Interviewer: A helix on this target carries a phenylalanine among lysines and threonines. The protein is 6-carboxy-5,6,7,8-tetrahydropterin synthase from Lactobacillales, and the binder is a nanobody, numbered sequentially rather than by an antibody scheme.

The target is: MNLVGTYHLKYYIHASHAIRWENGEGDEHAHSWEIAVEFRSTNENMIVFDKIESSLDDLFKAYSGKFLNTVEPFTTIDPTLENITKFFFTLVEKQILPMHAQLNKIELGESPMRFYYVTRDDMSGE

The starting binder is: QVQLVESGGGMVQPGGSLRLSCAASGFTDPTLLMSWVRRAPGKGPEWVSTILYVGRLISYADSVKGRFTISRDNAKNTLYLQMNSLKPEDTALYYCATLELISGVLYDHWGQGTQVTVSS

Modelled complex:
Amino acid sequence: MNLVGTYHLKYYIHASHAIRWENGEGDEHAHSWEIAVEFRSTNENMIVFDKIESSLDDLFKAYSGKFLNTVEPFTTIDPTLENITKFFFTLVEKQILPMHAQLNKIELGESPMRFYYVTRDDMSGE
Amino acid sequence: QVQLVESGGGMVQPGGSLRLSCAASGFTDPTLLMSWVRRAPGKGPEWVSTILYVGRLISYADSVKGRFTISRDNAKNTLYLQMNSLKPEDTALYYCATLELISGVLYDHWGQGTQVTVSS
């Protein structure tokens, strides 16, 4: 049995969001979002970390500088800390699995005081 | 070719039920999420419900909570909307929509819609 460690990458984006209620949207709030990505290799002979790292940078860059309420899927799903984190898990998992990486955890911080995370177990439907 | 085909619409009395289906085909990978969006006469699009690929995040608009249930059969790539306790204000053209990730780019896809009419 091979010993397998967990890899940890960290990204930052600047984006704003507004919480929706029945009567409309609240005020727009900007954050520096901290995104922590944890994964492990599924094939150490095939994995290319530089490719994973640049692919995720490109993925998250699509949200940087944006009002999230205007960017899919947050034109429909409320862009709460929790919902953004769960969506990023689904997005990143699909992106990196063909690159021989299995996503274990996404953690998203909207401020130094408030973080939310989901793990593979949380997302697997037990 | 990518296609979304809605079905199950029709006319129903207030308090009645309908089940909508959306068959998705032509996708190379499972889609990231699927949604129901409706358009009532003279109004813009109104989001109804969304379900993520893995089924863990299900969200409803406040106007339909407790009456509508979204579900997804990933093996058949089919989305469902069970609509109970229907009201005249639920009258609308109901669209299925999905989000697909291809080479780092997100693409949305829409069906043609199925008409739901709730009337005495």

What is the evidence for each substitution?

Designer: Structures and outcomes alike are computed, with nothing measured in a lab.

Interviewer: What does the first trial, L32->Y in the binder's CDR1, do?

Designer: The starting design has no reliable pose, so L32's partners are unknown. The variant ranks lower. Its placement is also uncertain, leaving no contacts to explain why.

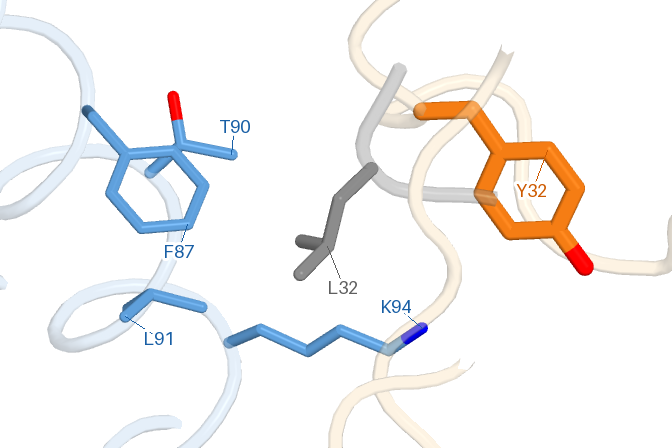
L32->Y is shown with target F87, T90, L91 and K94, the old side chain gray, the new one orange and the target blue. These views use one predicted model apiece and draw its polar contacts as dashes; the text follows the consensus of the predictions, so the two can differ.

Interviewer: And D108->R, in CDR3?

Designer: D108's contacts are equally unknown. The modelled interface improves, and this becomes the working design. R108 forms a salt bridge with target E72, so reversing the charge probably turns repulsion into attraction.

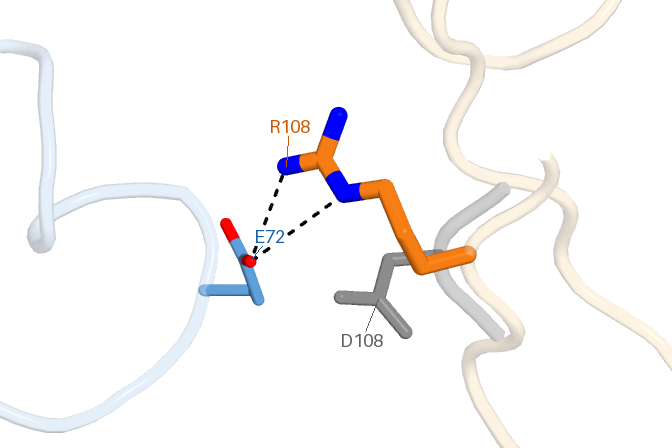
D108->R is shown beside target E72.

Interviewer: What about L101->V in the same loop?

Designer: L101 rests against target L91 and Q95. Valine underperforms in silico, so leucine stays. V101 meets target L91 and K94 but not Q95, and binder R56 loses a hydrogen bond to the backbone of target G125. The shorter side chain may lack reach.

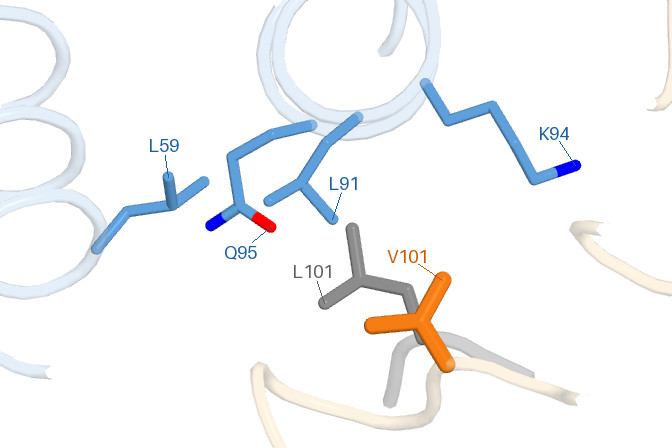
L101->V appears with target L59, L91, K94 and Q95.

Interviewer: How does P30->N in CDR1 fare?

Designer: P30's backbone hydrogen-bonds to target K94. The variant ranks far higher and becomes the working design. N30 has no lasting contact, but binder D29 takes over the backbone bond. Binder L99 gains target F87, while binder L52 and V54 lose target F87 and M123, respectively. Removing a rigid proline may let the loop settle better.

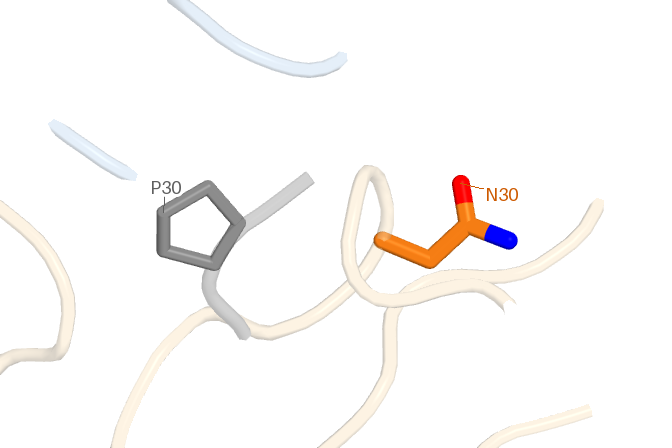
P30->N is shown with the old binder laid onto the new pose and no target residue near enough to draw.

Interviewer: What happens with L101->I?

Designer: L101 now lies against target L91, K94 and Q95. The modelled interface deteriorates sharply. Isoleucine keeps only L91, binder L99 loses target F87, and binder L52 picks up target K86. Both isoleucine and valine branch next to the backbone, which suggests that leucine's shape matters beyond its hydrophobicity.

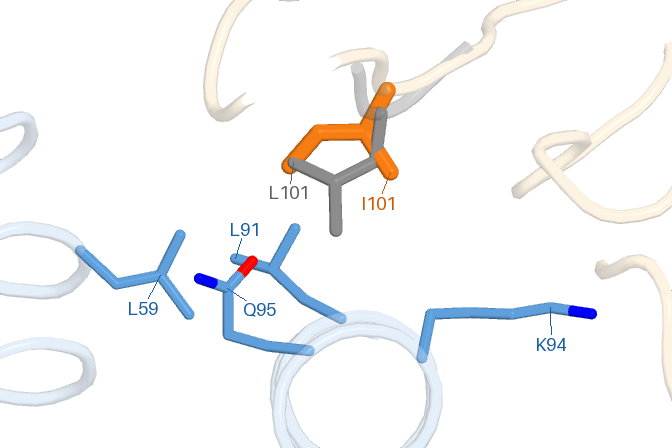
L101->I appears with target L59, L91, K94 and Q95.

Interviewer: And L99->N, also in CDR3?

Designer: L99 contacts target E72 and F87. The substitution is predicted to destabilize the complex greatly. No dependable pose remains; perhaps a small amide cannot supply enough packing surface.

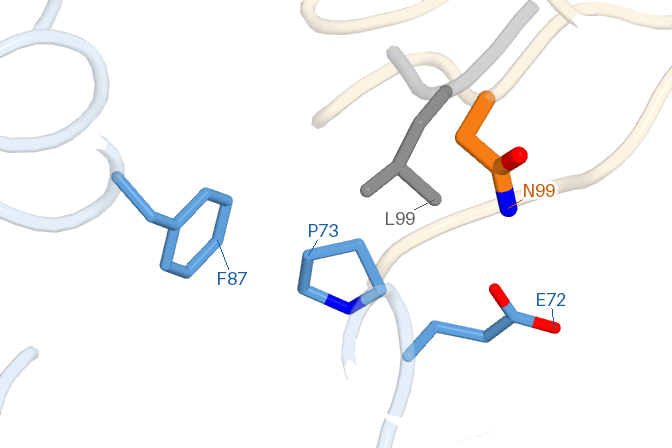
L99->N is drawn with target E72, P73 and F87.

Interviewer: In CDR2, what does R56->F do?

Designer: R56 lies against target G125. Phenylalanine ranks far lower. It only grazes target M123, so the ring seems to find little to cover in this pose.

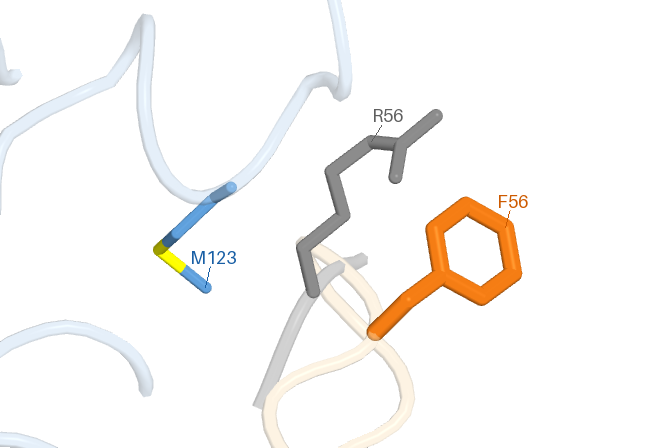
R56->F is shown near target M123, with the old binder laid onto the new pose.

Interviewer: What about L52->E in that loop?

Designer: L52 touches target T90. Glutamate underperforms in silico. It keeps that contact but sits near target E93, and the like charges probably repel. Binder R56 gains a salt bridge to that same E93, while binder L57 loses target I77 and N83.

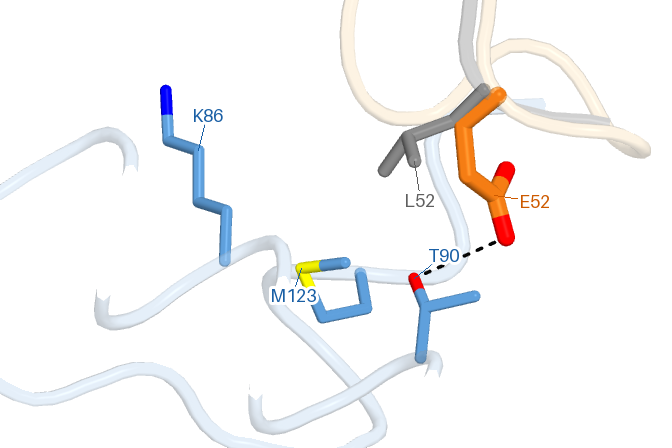
L52->E appears with target K86, T90 and M123.

Interviewer: Back in CDR1, how does L32->F compare?

Designer: In the working design, L32 nestles among target F87, T90, L91 and K94. The modelled interface deteriorates badly, and the binder can no longer be placed reliably. As with tyrosine, the ring may be too bulky for this spot on the helix.

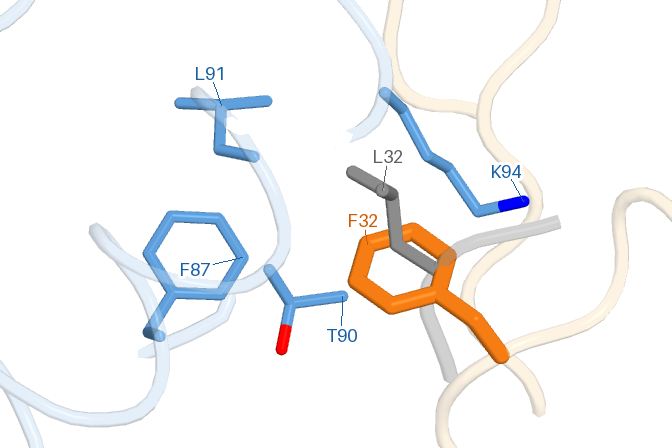
L32->F is drawn with target F87, T90, L91 and K94.

Interviewer: And R56->N?

Designer: Again, arginine starts against target G125. This trial ranks far lower. N56 hydrogen-bonds to target K86, which binder L52 also meets, but binder L99 loses target E72. The new bond may come at the cost of fit elsewhere.

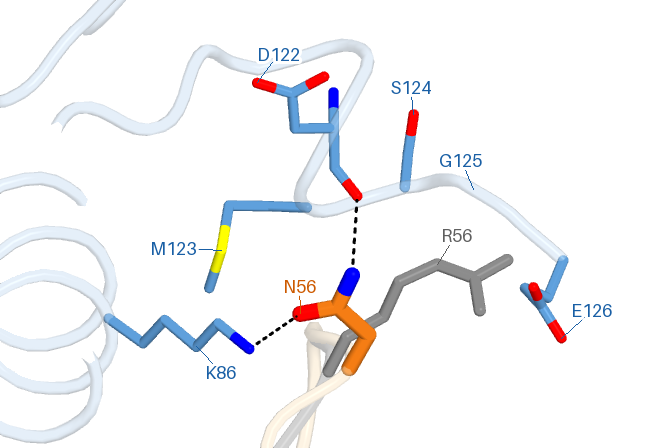
R56->N appears with target K86 and D122 through E126.

Interviewer: What does the neighbouring L57->F do?

Designer: L57 sits against target I77, N83 and K86. Phenylalanine is predicted to destabilize the complex markedly. It keeps K86 but trades the others for target M123. Binder V37, W47 and S59 gain contacts with target T76, D78 and N83, respectively, yet binder L101 loses target Q95. The larger ring possibly tilts the binder unfavorably.

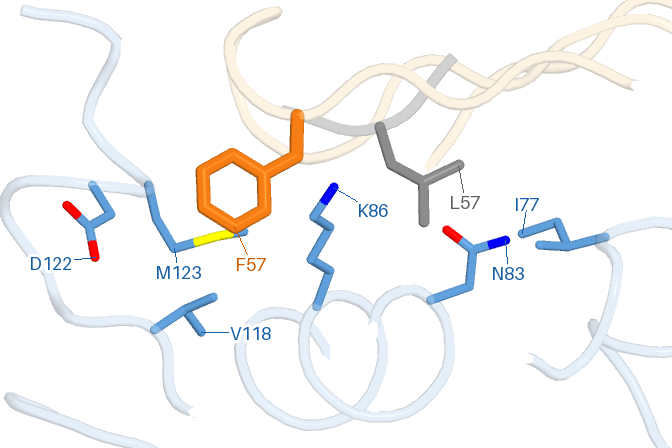
L57->F is shown with target I77, N83, K86, V118 and M123.

Interviewer: How about L52->Y?

Designer: Leucine's only partner is target T90. Tyrosine outperforms it in silico and joins the working design. Y52 spans target K86, F87 and T90, suggesting that a flat ring covers this helix better. The pose also shifts: binder V37 and W47, in the framework, reach target T76 and D78. Binder L57 exchanges target I77 and N83 for V118, and binder L32 leaves target F87.

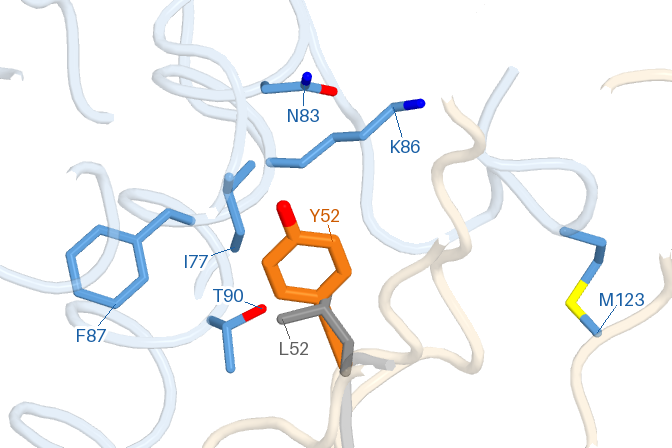
L52->Y appears with target I77, N83, K86, F87 and T90.

Interviewer: What happens with R56->E?

Designer: R56 now rests on target M123. The ranking is about the same, so arginine stays. Glutamate merely brushes M123, and charge here seems to matter little in this pose.

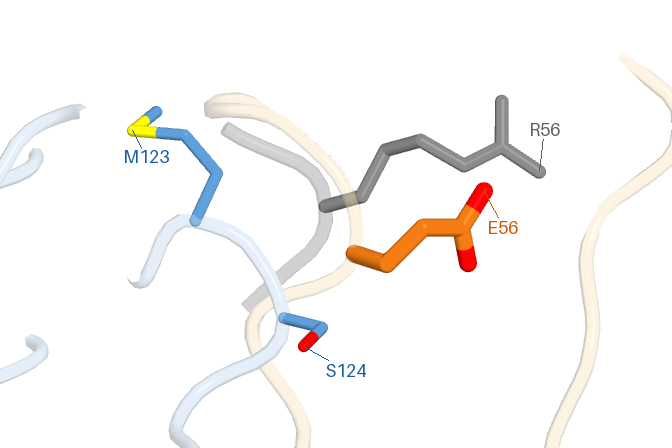
R56->E is drawn with target M123 and S124.

Interviewer: And Y53->F, also in CDR2?

Designer: Y53 just skims target T90. The modelled interface holds level, and tyrosine is kept. F53 has no persistent partner, though binder V54 gains target F89. The hydroxyl appears dispensable.

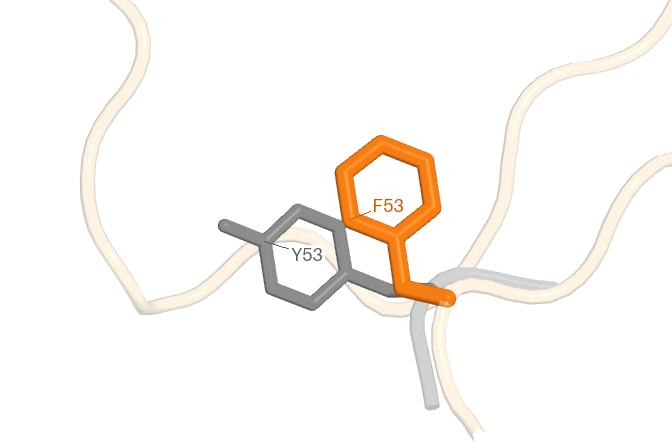
Y53->F is shown with no target residue near enough to draw.

Interviewer: What does L32->Q do?

Designer: L32 now contacts target T90 and K94. Glutamine underperforms severely in silico and makes no lasting contact. Taken with the aromatic variants, this suggests the position needs a nonpolar side chain of moderate size.

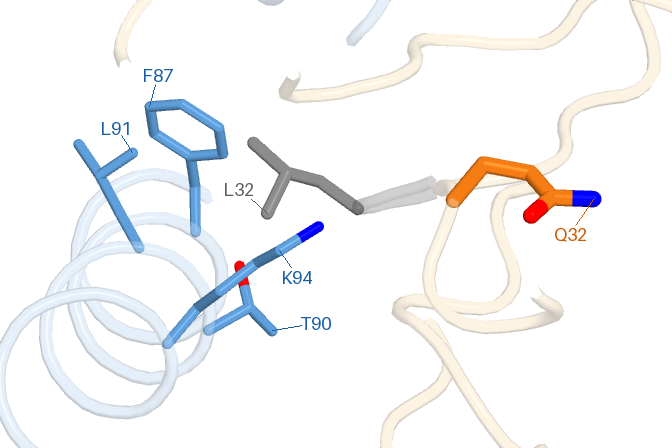
L32->Q appears with target F87, T90, L91 and K94.

Interviewer: How does R56->Y fare?

Designer: It replaces the arginine lying on target M123 and ranks about level, leaving the working design unchanged. Tyrosine lightly touches target M123 and G125. Phenylalanine and asparagine are costly in the earlier pose, so the shift may make this position more forgiving, though no identical substitution tests both poses.

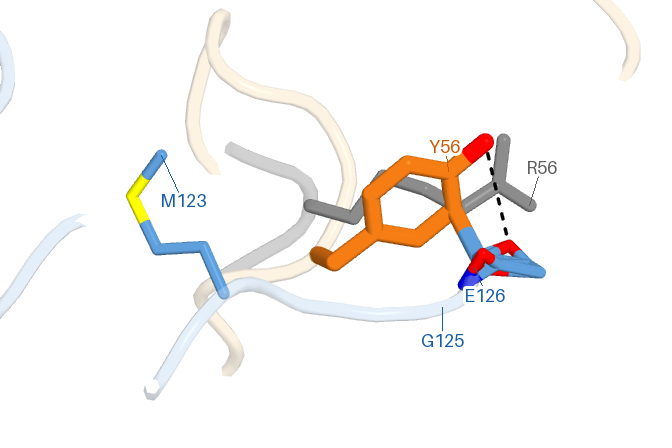
R56->Y is drawn with target M123, G125 and E126.

Interviewer: What about L99->H?

Designer: L99 now packs against target E72 and P73. Predicted stability hardly changes, so leucine remains. Histidine keeps both partners, hydrogen-bonds to E72 and reaches target T76. Elsewhere, gains such as binder L106 meeting target F87 accompany losses such as binder S59's hydrogen bond to target K86. Histidine may preserve packing that asparagine cannot, although those trials start from different designs.

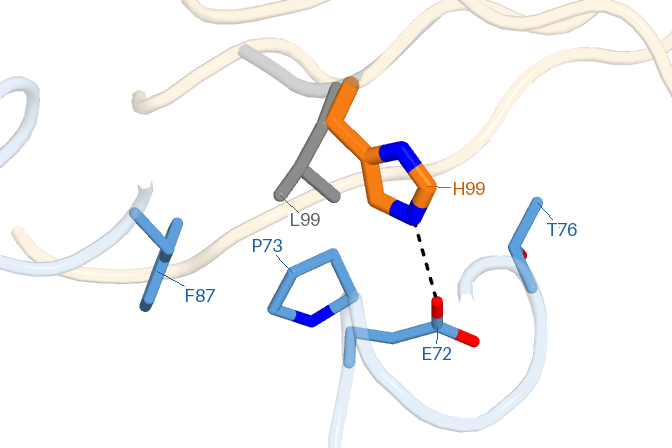
L99->H appears with target E72, P73, T76 and F87.

Interviewer: And Y52->H?

Designer: Y52 covers target K86, F87 and T90. The two rank about equally, and tyrosine stays. Histidine covers the same residues and hydrogen-bonds to T90. Binder Y53 gains packing with target T90 and K94, while binder S59 loses its bond to target K86. Either ring seems to suit this surface.

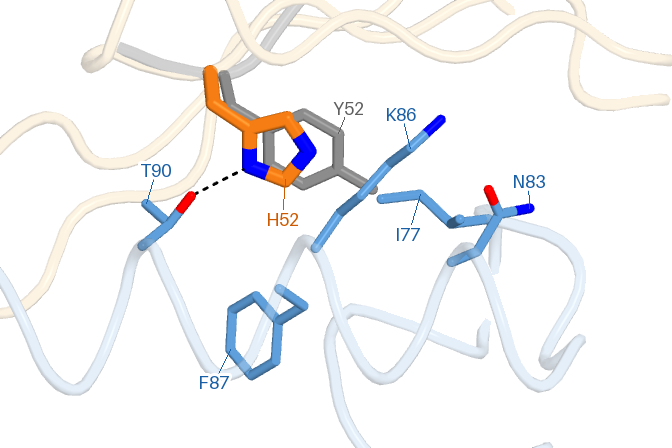
Y52->H is shown with target I77, N83, K86, F87 and T90.

Interviewer: Which design ranks highest overall?

Designer: The one carrying D108->R, P30->N and L52->Y. It ranks far above the start, and its interface is predicted with confidence.

Its sequence is: QVQLVESGGGMVQPGGSLRLSCAASGFTDNTLLMSWVRRAPGKGPEWVSTIYYVGRLISYADSVKGRFTISRDNAKNTLYLQMNSLKPEDTALYYCATLELISGVLYRHWGQGTQVTVSS

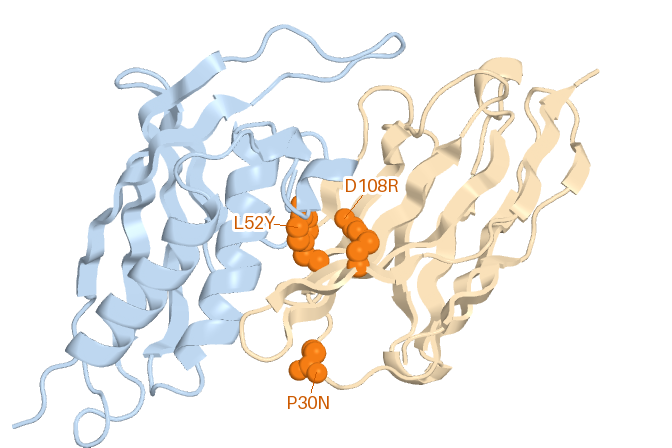
The whole final complex is shown with the target pale blue, the binder pale orange and the side chains that differ from the start as orange spheres.

Interviewer: So what does this target want from a binder?

Designer: The predictions favor closely fitted packing along the target helix around F87. That means a tyrosine or histidine ring at binder position 52, and leucines at 32, 57 and 101, facing target T90 and K94, K86 and V118, and L91, respectively. Near target E72, they favor arginine at binder position 108 for the salt bridge, and leucine or histidine at 99. Asparagine is preferred to proline at binder position 30, probably for loop shape.

Binder framework residues V37, W47 and W110 cover the target's T76 to D78 stretch, though no trial tests them. Binder positions 53 and 56 tolerate the substitutions tried in the final pose, but 56 is sensitive in the earlier one.

On the binder, the predictions argue against acidic side chains facing target E72 or E93, rings or glutamine at 32, phenylalanine at 57, asparagine at 99, and branching next to the backbone at 101.